Client: The target is a rubrerythrin family protein from Bacteria, and the binder is a 94-residue minibinder.
Target sequence: MTEFKGSKTEANLQTAFAGESQARNKYDYFASKAKKEGYEQIAAIFQETALNEKEHAKLWFKHLQGGSIHDTADNLRQAYEGE
Starting binder sequence: SNFSEEAILAVAESPEVAELLRGMAEVVEEARKIVSAIIGSPLREEAKDAVLDFIDDHIIIFEYYKERLSGEAARRFVQGMIEELRRLAEELRS

In silico complex, binder last:
């Protein structure tokens, strides 16, 4: 088992969480653009997805912070939040 | 769908695992809706990279949790969701 800190797994997970944060902004942008171009149904799907992703990110972080599955999440959070 | 609440409850060994799998299934359904909505529209090429990034980021998250699940049935359930996300990404790229 590779050490988690500095590992490929840690770097990939950091990239994914950063991507989650940026995806909400991108979806709001595409929702606005789609609405201006008359694609109301597509705009609604992007808006709904952006809202849901906020709740999903909370879920991922909850289980990283030592929910029933892992203690590695607490270490990752502490390393990046300085806690 | 094949990631229904009934299927989740059949494989989840705890309420916490059920909560996690439910969130994952919601992401898969969102990905299905987005890809279905854009693939035949003029917005496809503009949104393609953002939607692929969304899918790829969740595959990474799902693989992390799959590796840490203790139950074999739960791990296979997550693998099925990863495979569906991969299928959607391939459809969008094609």
The complexes and the binding effects discussed here are all computed; none has been measured.

Client: Trial 1 is V51->I/R68->K, both on the binder's third helix, and the working design is the starting binder. If this were the only difference, would predicted binding remain the same?

Consultant: Yes, it is predicted to remain about the same, so the working design stays as it is. The binder's V51 packs against the target's F46, and I51 does too. R68 only grazes the target's I69, while K68 lightly meets H63 and I69. Both changes keep the character of the side chain, greasy for greasy and positive for positive, which probably explains the small effect.

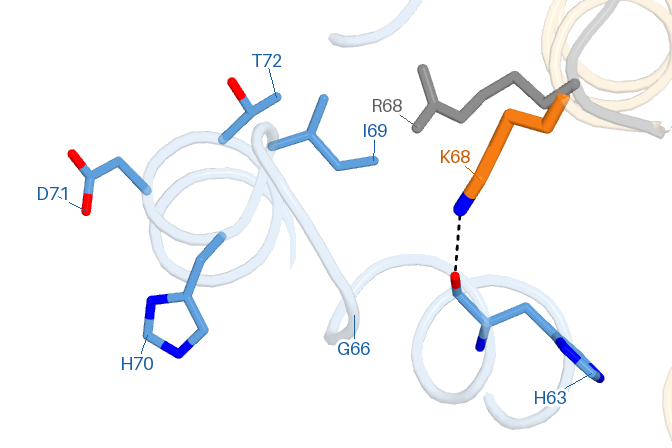
Close-up of R68->K, with the old side chain in gray, the new one in orange and the target's H63, G66, I69, H70, D71 and T72 in blue. Each close-up shows one of several predicted models, with close polar atoms joined by dashes; the text goes by what most predictions agree on, which may be fewer bonds.

Client: Trial 2 is K33->E on the second helix with H58->R on the third. How does the pair change affinity for the target?

Consultant: It probably lowers it, and the working design is kept. The binder's H58 hydrogen-bonds to the target's E20 and packs on E20 and W60. R58 forms salt bridges with E20 and E53 but gives up W60. At position 33, a lysine that only grazes I45 becomes a glutamate close to the target's E48, so like charges now face each other. That repulsion may be part of the cost, though the pair can't be separated.

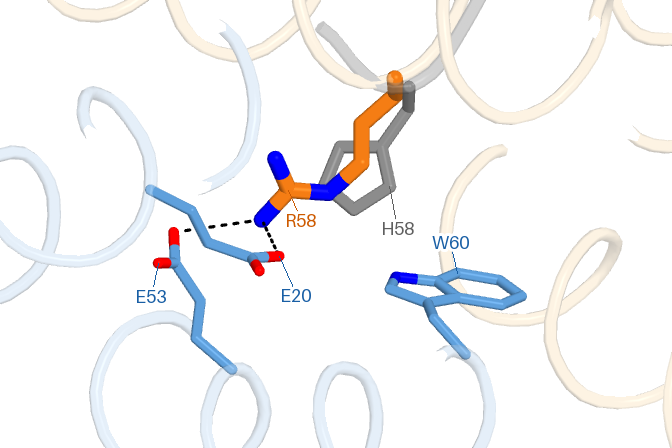
Close-up of H58->R, with the target's E20, E53 and W60.

Client: Trial 3 is L20->K/E30->R, both on the second helix. What is the predicted outcome for complex formation with the target?

Consultant: Complex formation is predicted to be strongly disfavoured, and neither change is kept. In the working design, L20 packs on the target's W60 and H63. E30 hydrogen-bonds to N52 and packs on it, with the like charge of E53 nearby. The variant's pose is too uncertain to read new contacts from. A charged lysine in place of a greasy leucine beside W60 is a plausible problem, but the prediction doesn't say which change does the harm.

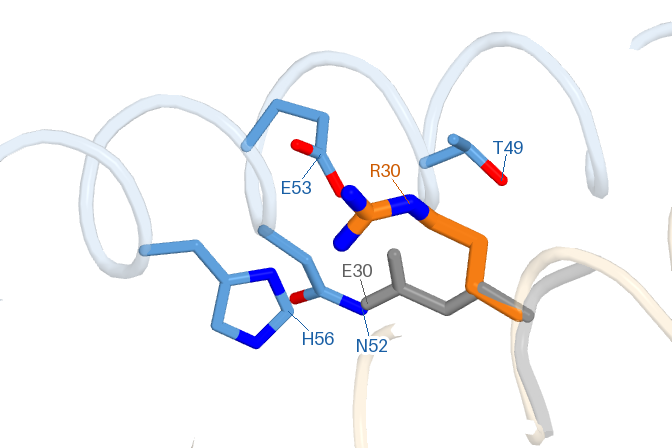
Close-up of E30->R, laid onto the earlier design's pose, with the target's T49, N52, E53 and H56.

Client: Trial 4 is A37->V, on the second helix. Does the variant represent an improvement in predicted binding?

Consultant: No; predicted binding is neither better nor worse, and A37 stays. The alanine lightly meets the target's I42 and I45, whereas V37 packs on both. Elsewhere, the binder's L43 loses its packing on Y39, and V51 loses F46. The extra greasy contact at 37 may simply be offset by those losses.

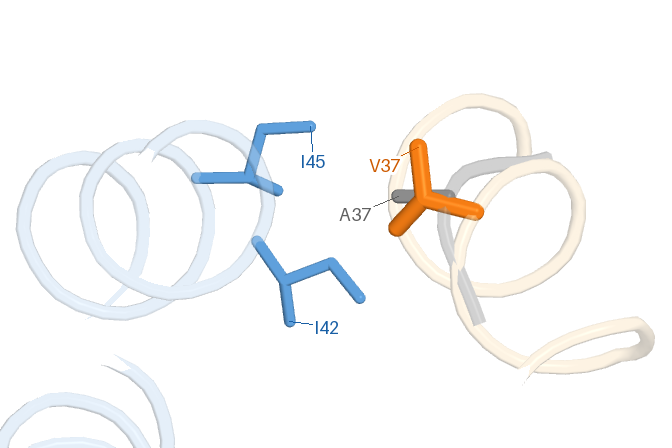
Close-up of A37->V, with the target's I42 and I45.

Client: Trial 5 is E30->K on the second helix with L43->V in the loop after it. What's the likely effect?

Consultant: Likely a loss in binding, so the working design stands. K30 gives up the hydrogen bond and packing that E30 has with the target's N52, and packs on T49 instead. L43 packs on A34, Y39 and I42, but the shorter V43 only skims E37 and I42. The binder's D53 also loses its salt bridge with K26. Lost contact at both changed positions fits the result, without showing which matters more.

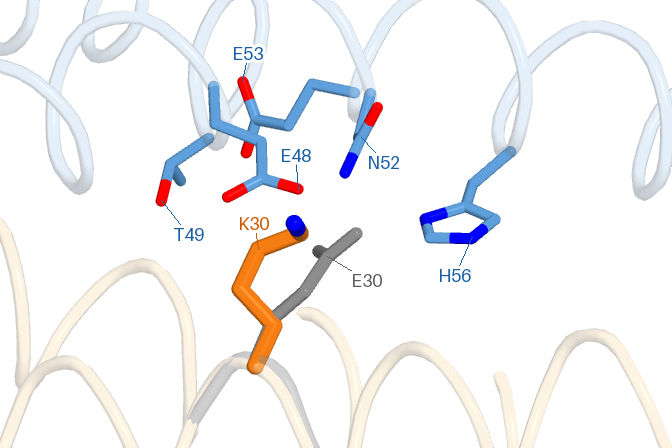
Close-up of E30->K, with the target's E48, T49, N52, E53 and H56.

Client: Trial 6 is E30->D/D57->R, one change on the second helix and one on the third. Is it an upgrade?

Consultant: Yes, a predicted upgrade, and both changes are carried forward into the working design. D30 keeps the hydrogen bond and packing with the target's N52, and is no longer listed close to E53. D57 packs only on A16. R57 packs on A16 and G19 and adds a salt bridge with E53. Some contacts go: D53 loses its salt bridge with K26, and H58 its hydrogen bond to E20. A positive charge beside the acidic E53 is a likely benefit, but the two changes arrive together and share the credit.

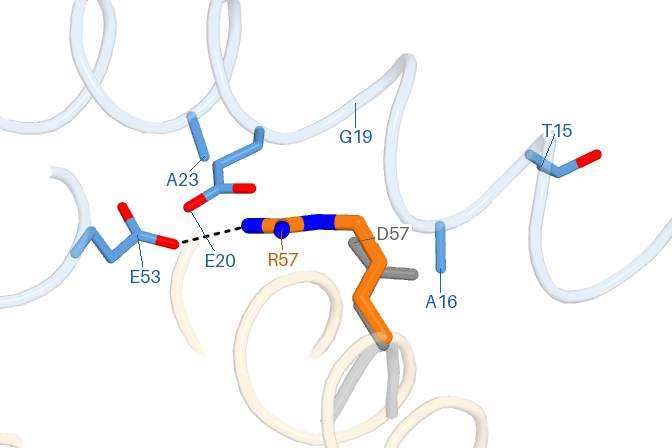
Close-up of D57->R, with the target's T15, A16, G19, E20, A23 and E53.

Client: Trial 7 is R44->A/F54->Y, both on the third helix. If this were the only difference from the working design, would predicted binding remain the same?

Consultant: Yes, it is expected to remain about the same, and the working design doesn't change. R44 has no steady contact with the target, and neither does A44. Y54 packs on the target's Y27, T49 and E53, just as F54 does. Tyrosine keeps the aromatic ring, which probably explains why it is tolerated.

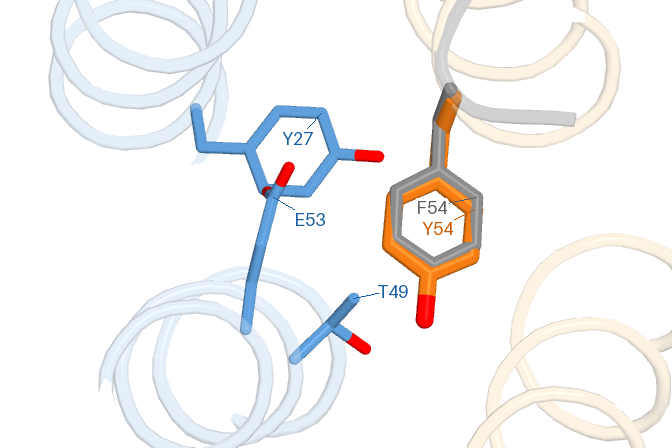
Close-up of F54->Y, with the target's Y27, T49 and E53.

Client: Trial 8 is D30->G/K33->P, both on the second helix. How does it change affinity for the target?

Consultant: It probably lowers it, so D30 and K33 remain. D30 hydrogen-bonds to the target's N52 and packs on it; G30 has no steady contact at all. K33 lightly meets I45 and E48, and P33 only I45. The binder's R57 gains a salt bridge with E20, yet the prediction still falls. Glycine has no side chain to offer N52, a likely part of the loss, though the proline may contribute too.

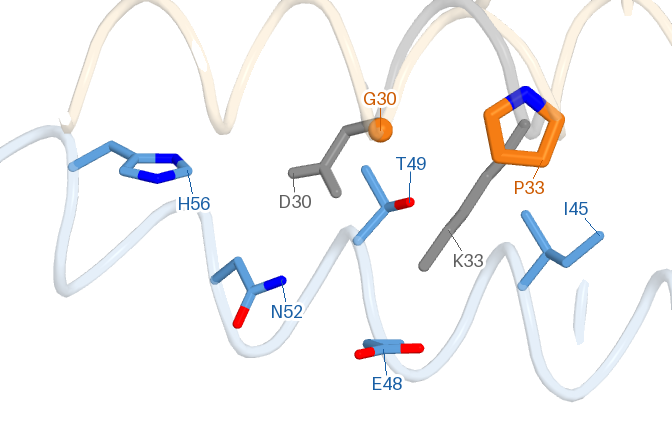
Close-up of D30->G/K33->P, with the target's I45, E48, T49, N52 and H56.

Client: Trial 9 is F62->A, on the third helix. What is the predicted outcome for complex formation?

Consultant: Complex formation is predicted to be disfavoured, and F62 is retained. F62 packs on the target's W60, while A62 makes no steady contact. R57 gains a salt bridge with E20, but E26 loses its packing on H56 and I61 loses A16. As this is a single change, the loss traces to position 62, probably because an aromatic partner for W60 has gone.

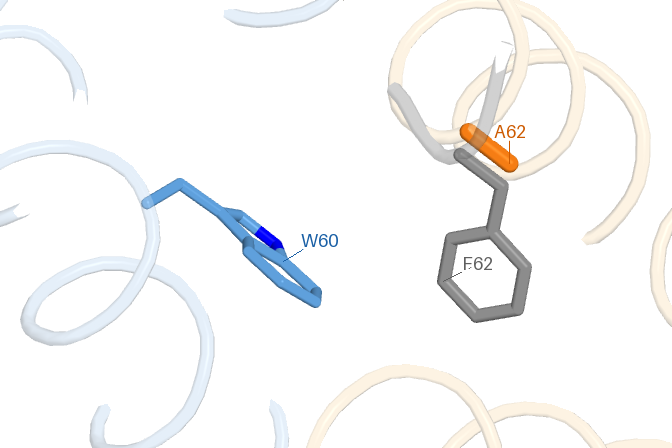
Close-up of F62->A, with the target's W60.

Client: Trial 10 is E19->L on the second helix with F62->L on the third. Does this variant represent an improvement in predicted binding?

Consultant: No, a regression, and a large one; the working design is unchanged. E19 packs on the target's L59, forms a salt bridge with K62 and hydrogen-bonds to H63. L19 merely brushes L59. L62, like A62 before it, has no steady contact with W60. Leucine can't replace the negative charge that meets K62, which may deepen the loss, but E19->L isn't tested alone.

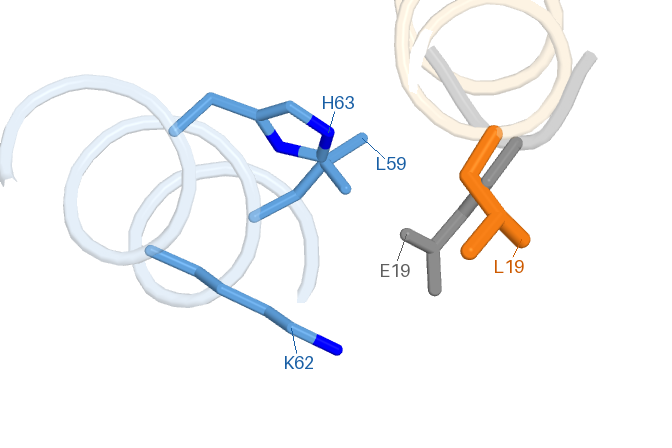
Close-up of E19->L, with the target's L59, K62 and H63.

Client: Trial 11 is L20->R, on the second helix. What's the likely effect?

Consultant: Likely a loss in binding, so L20 stays. The leucine packs on the target's W60 and H63. R20 touches L59, W60 and H63 only lightly. R57 gains a salt bridge with E20, which doesn't rescue the prediction. This is a single change, and the likely reason is that a charged side chain packs less well here than a greasy one.

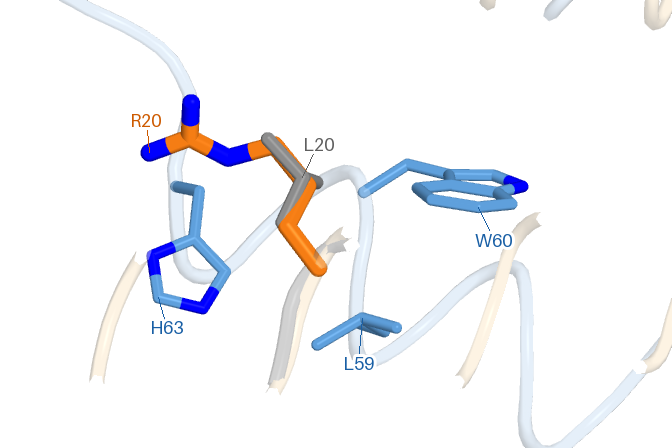
Close-up of L20->R, with the target's L59, W60 and H63.

Client: Trial 12 is E46->Q, on the third helix. Is it an upgrade?

Consultant: No, more of a sidegrade by prediction, and E46 is kept. E46 packs on the target's K33 and forms a salt bridge with it; Q46 has a hydrogen bond to K33 instead. Elsewhere, the binder's own K33 gains a salt bridge with the target's E48. The polar link at 46 survives without the charge, which may be why little changes.

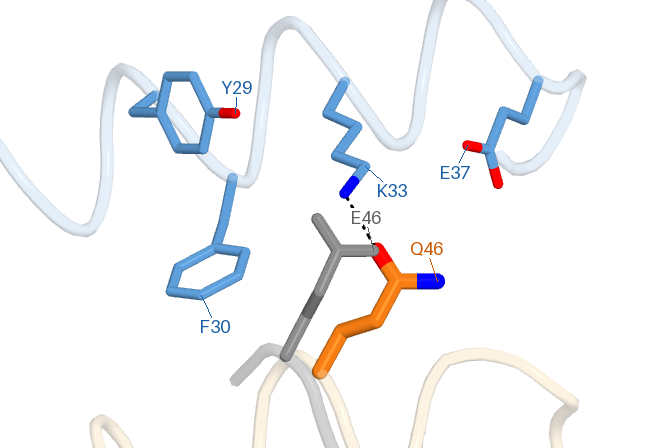
Close-up of E46->Q, with the target's Y29, F30, K33 and E37.

Client: Trial 13 is E26->K, on the second helix. If it were the only difference from the working design, would predicted binding remain the same?

Consultant: No, it would be expected to decrease, so E26 remains. E26 hydrogen-bonds to the target's H56 and packs on it, but K26 barely meets it. The binder's K33 picks up a salt bridge with E48, which evidently isn't enough. Losing the polar partner for H56 is the likely cause.

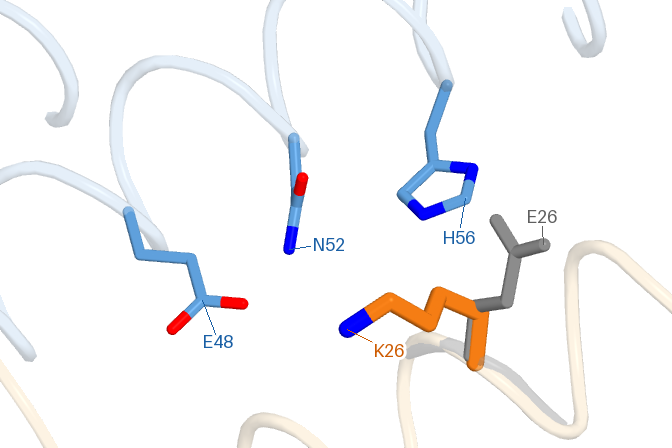
Close-up of E26->K, with the target's E48, N52 and H56.

Client: Trial 14 is E26->T on the second helix with P42->F in the loop. How does it change affinity for the target?

Consultant: It probably lowers it, and by a lot, so neither change is adopted. The working design has E26 bonded to the target's H56 and P42 packed on Y39. The variant's pose is too unsure to show what replaces those contacts. Threonine is shorter and uncharged, so it may not serve H56 as glutamate does, but the contribution of F42 can't be judged.

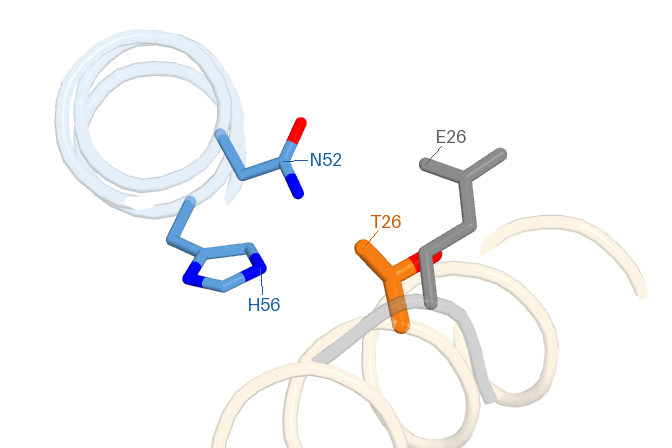
Close-up of E26->T, with the target's N52 and H56.

Client: Trial 15 is E26->R/F54->L, on the second and third helices. What is the predicted outcome for complex formation?

Consultant: Complex formation is predicted to be disfavoured, and the working design holds. R26 just grazes the target's H56, much as K26 does. F54 packs on Y27, T49 and E53, while L54 keeps only E53. Two small gains appear: a salt bridge from the binder's K33 to E48, and a hydrogen bond from the backbone of A50 to Y27. Lost contact at both changed positions probably outweighs them.

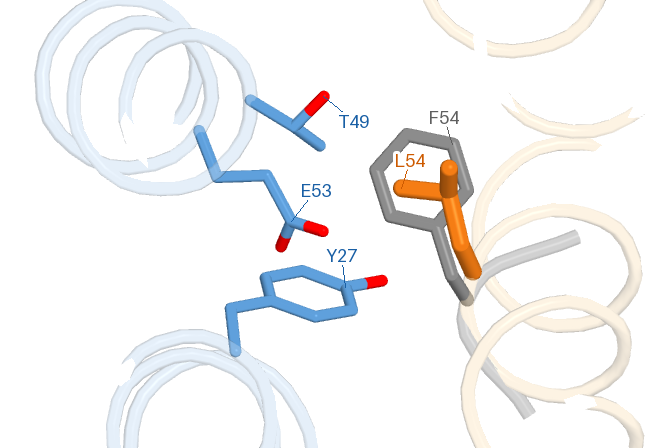
Close-up of F54->L, with the target's Y27, T49 and E53.

Client: Trial 16 is A47->V/H58->N, both on the third helix. Does this variant represent an improvement in predicted binding?

Consultant: No, a regression, and both original residues stay. V47 does pack on the target's F30 and F46, which A47 only touches. But N58 has just light contact with E20, E53 and W60, where H58 packs on W60. Nearby, I34 loses I45 and F46 while gaining T49, and I38 loses F46. The greasy gain at 47 seems to be outweighed by losses around it, though the pair leaves the cause open.

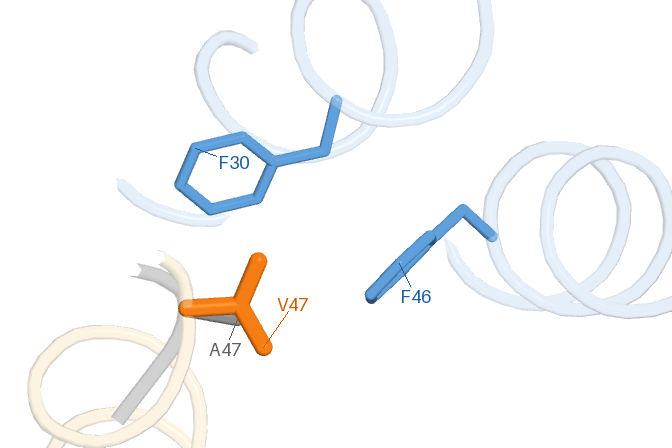
Close-up of A47->V, with the target's F30 and F46.

Client: Trial 17 is A50->L, on the third helix. What's the likely effect?

Consultant: Likely a gain in binding, and L50 joins the working design. A50 packs on the target's K26 and F30. L50 holds both and adds Y27 and F46. I34 also gains T49, and L43 trades A34 for F30. This is a single change, so the gain belongs to position 50, probably because a larger greasy side chain covers more of this aromatic patch.

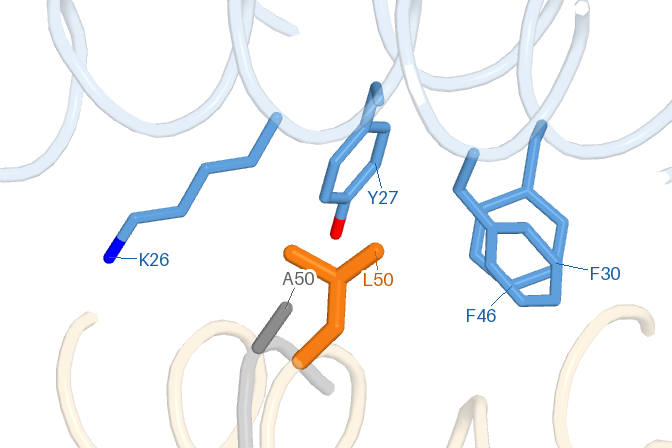
Close-up of A50->L, with the target's K26, Y27, F30 and F46.

Client: Trial 18 is Y65->F, on the third helix. Is it an upgrade?

Consultant: No, more of a sidegrade in the predictions, and Y65 is kept. Y65 hydrogen-bonds to the backbone of the target's W60 and packs on W60 and H63. F65 loses the hydrogen bond but keeps that packing and adds L64. The retained aromatic packing may make up for the missing bond.

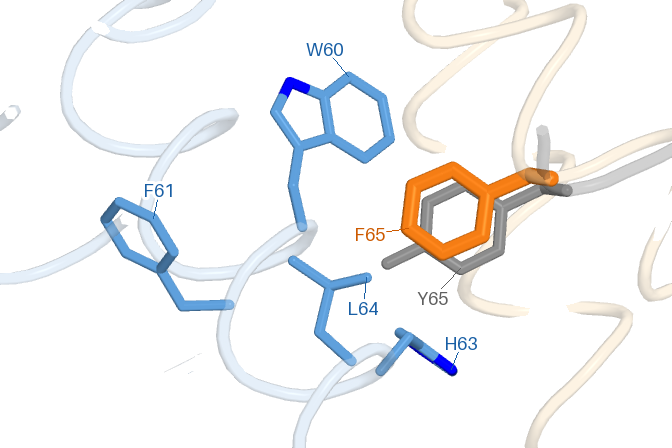
Close-up of Y65->F, with the target's W60, F61, H63 and L64.

Client: Trial 19 is I34->M on the second helix with A47->G on the third. If this were the only difference from the working design, would predicted binding remain the same?

Consultant: No, it would be expected to increase, and both changes are carried forward. M34 keeps the target's F46 and T49 but drops I45. G47 only grazes F30, where A47 packs on it. L43 regains A34, while F54 loses Y27 and R57 loses its salt bridge with E20. These contacts don't clearly explain the gain, and the pair doesn't show which change brings it.

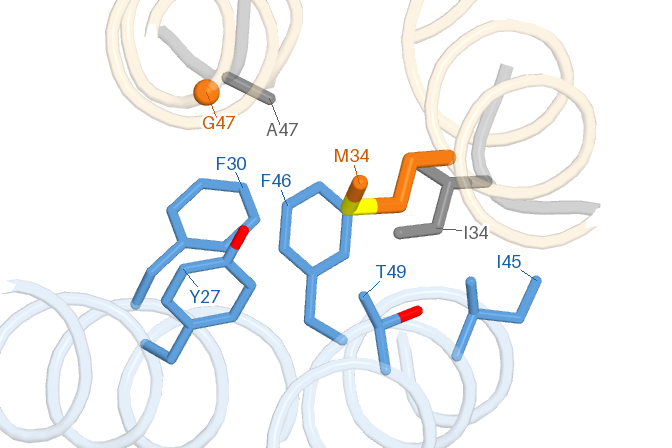
Close-up of I34->M/A47->G, with the target's Y27, F30, I45, F46 and T49.

Client: Which design is the overall best?

Consultant: The one formed in trial 19, predicted to bind far better than the start. It carries E30->D, I34->M, A47->G, A50->L and D57->R.
Final binder sequence: SNFSEEAILAVAESPEVAELLRGMAEVVEDARKMVSAIIGSPLREEGKDLVLDFIDRHIIIFEYYKERLSGEAARRFVQGMIEELRRLAEELRS

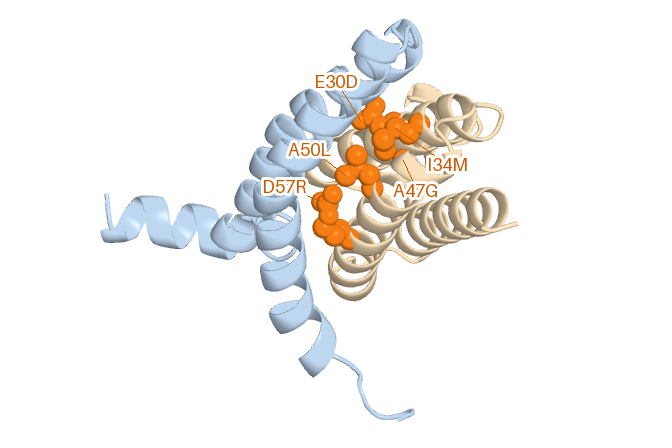
The whole final complex, with the target in pale blue, the binder in pale orange and the side chains that differ from the start as orange spheres.

Client: What does this target want from a binder?

Consultant: Around the target's W60, the predictions favor greasy and aromatic side chains: L20, M24, V27, F62 and Y65. Arginine at 20 and alanine at 62 each cost binding alone, while phenylalanine at 65 is tolerated.

The patch formed by Y27, F30 and F46 also wants greasy cover. Leucine at 50 is the clearest single gain. More bulk isn't always better, since valine at 47 appears in a losing pair and glycine there in a winning one. Methionine at 34 shares that win, so its own value is unsettled.

Polar positions need matching partners. Glutamate at 26 suits H56, and lysine there loses by itself. An acid at 30 meets N52; lysine, arginine and glycine all appear there in losing pairs. Arginine at 57 can pair with E53, though its gain came together with aspartate at 30. Glutamate at 19 faces K62 and H63, but its replacement was only tried alongside a change at 62. At 46, glutamine does about as well as glutamate against K33.

What the predictions advise against is a charge in place of L20, a small residue in place of F62, and the loss of E26's link to H56. An acid at 33, close to E48, also looks unwise, with the caution that it was only tried in a pair.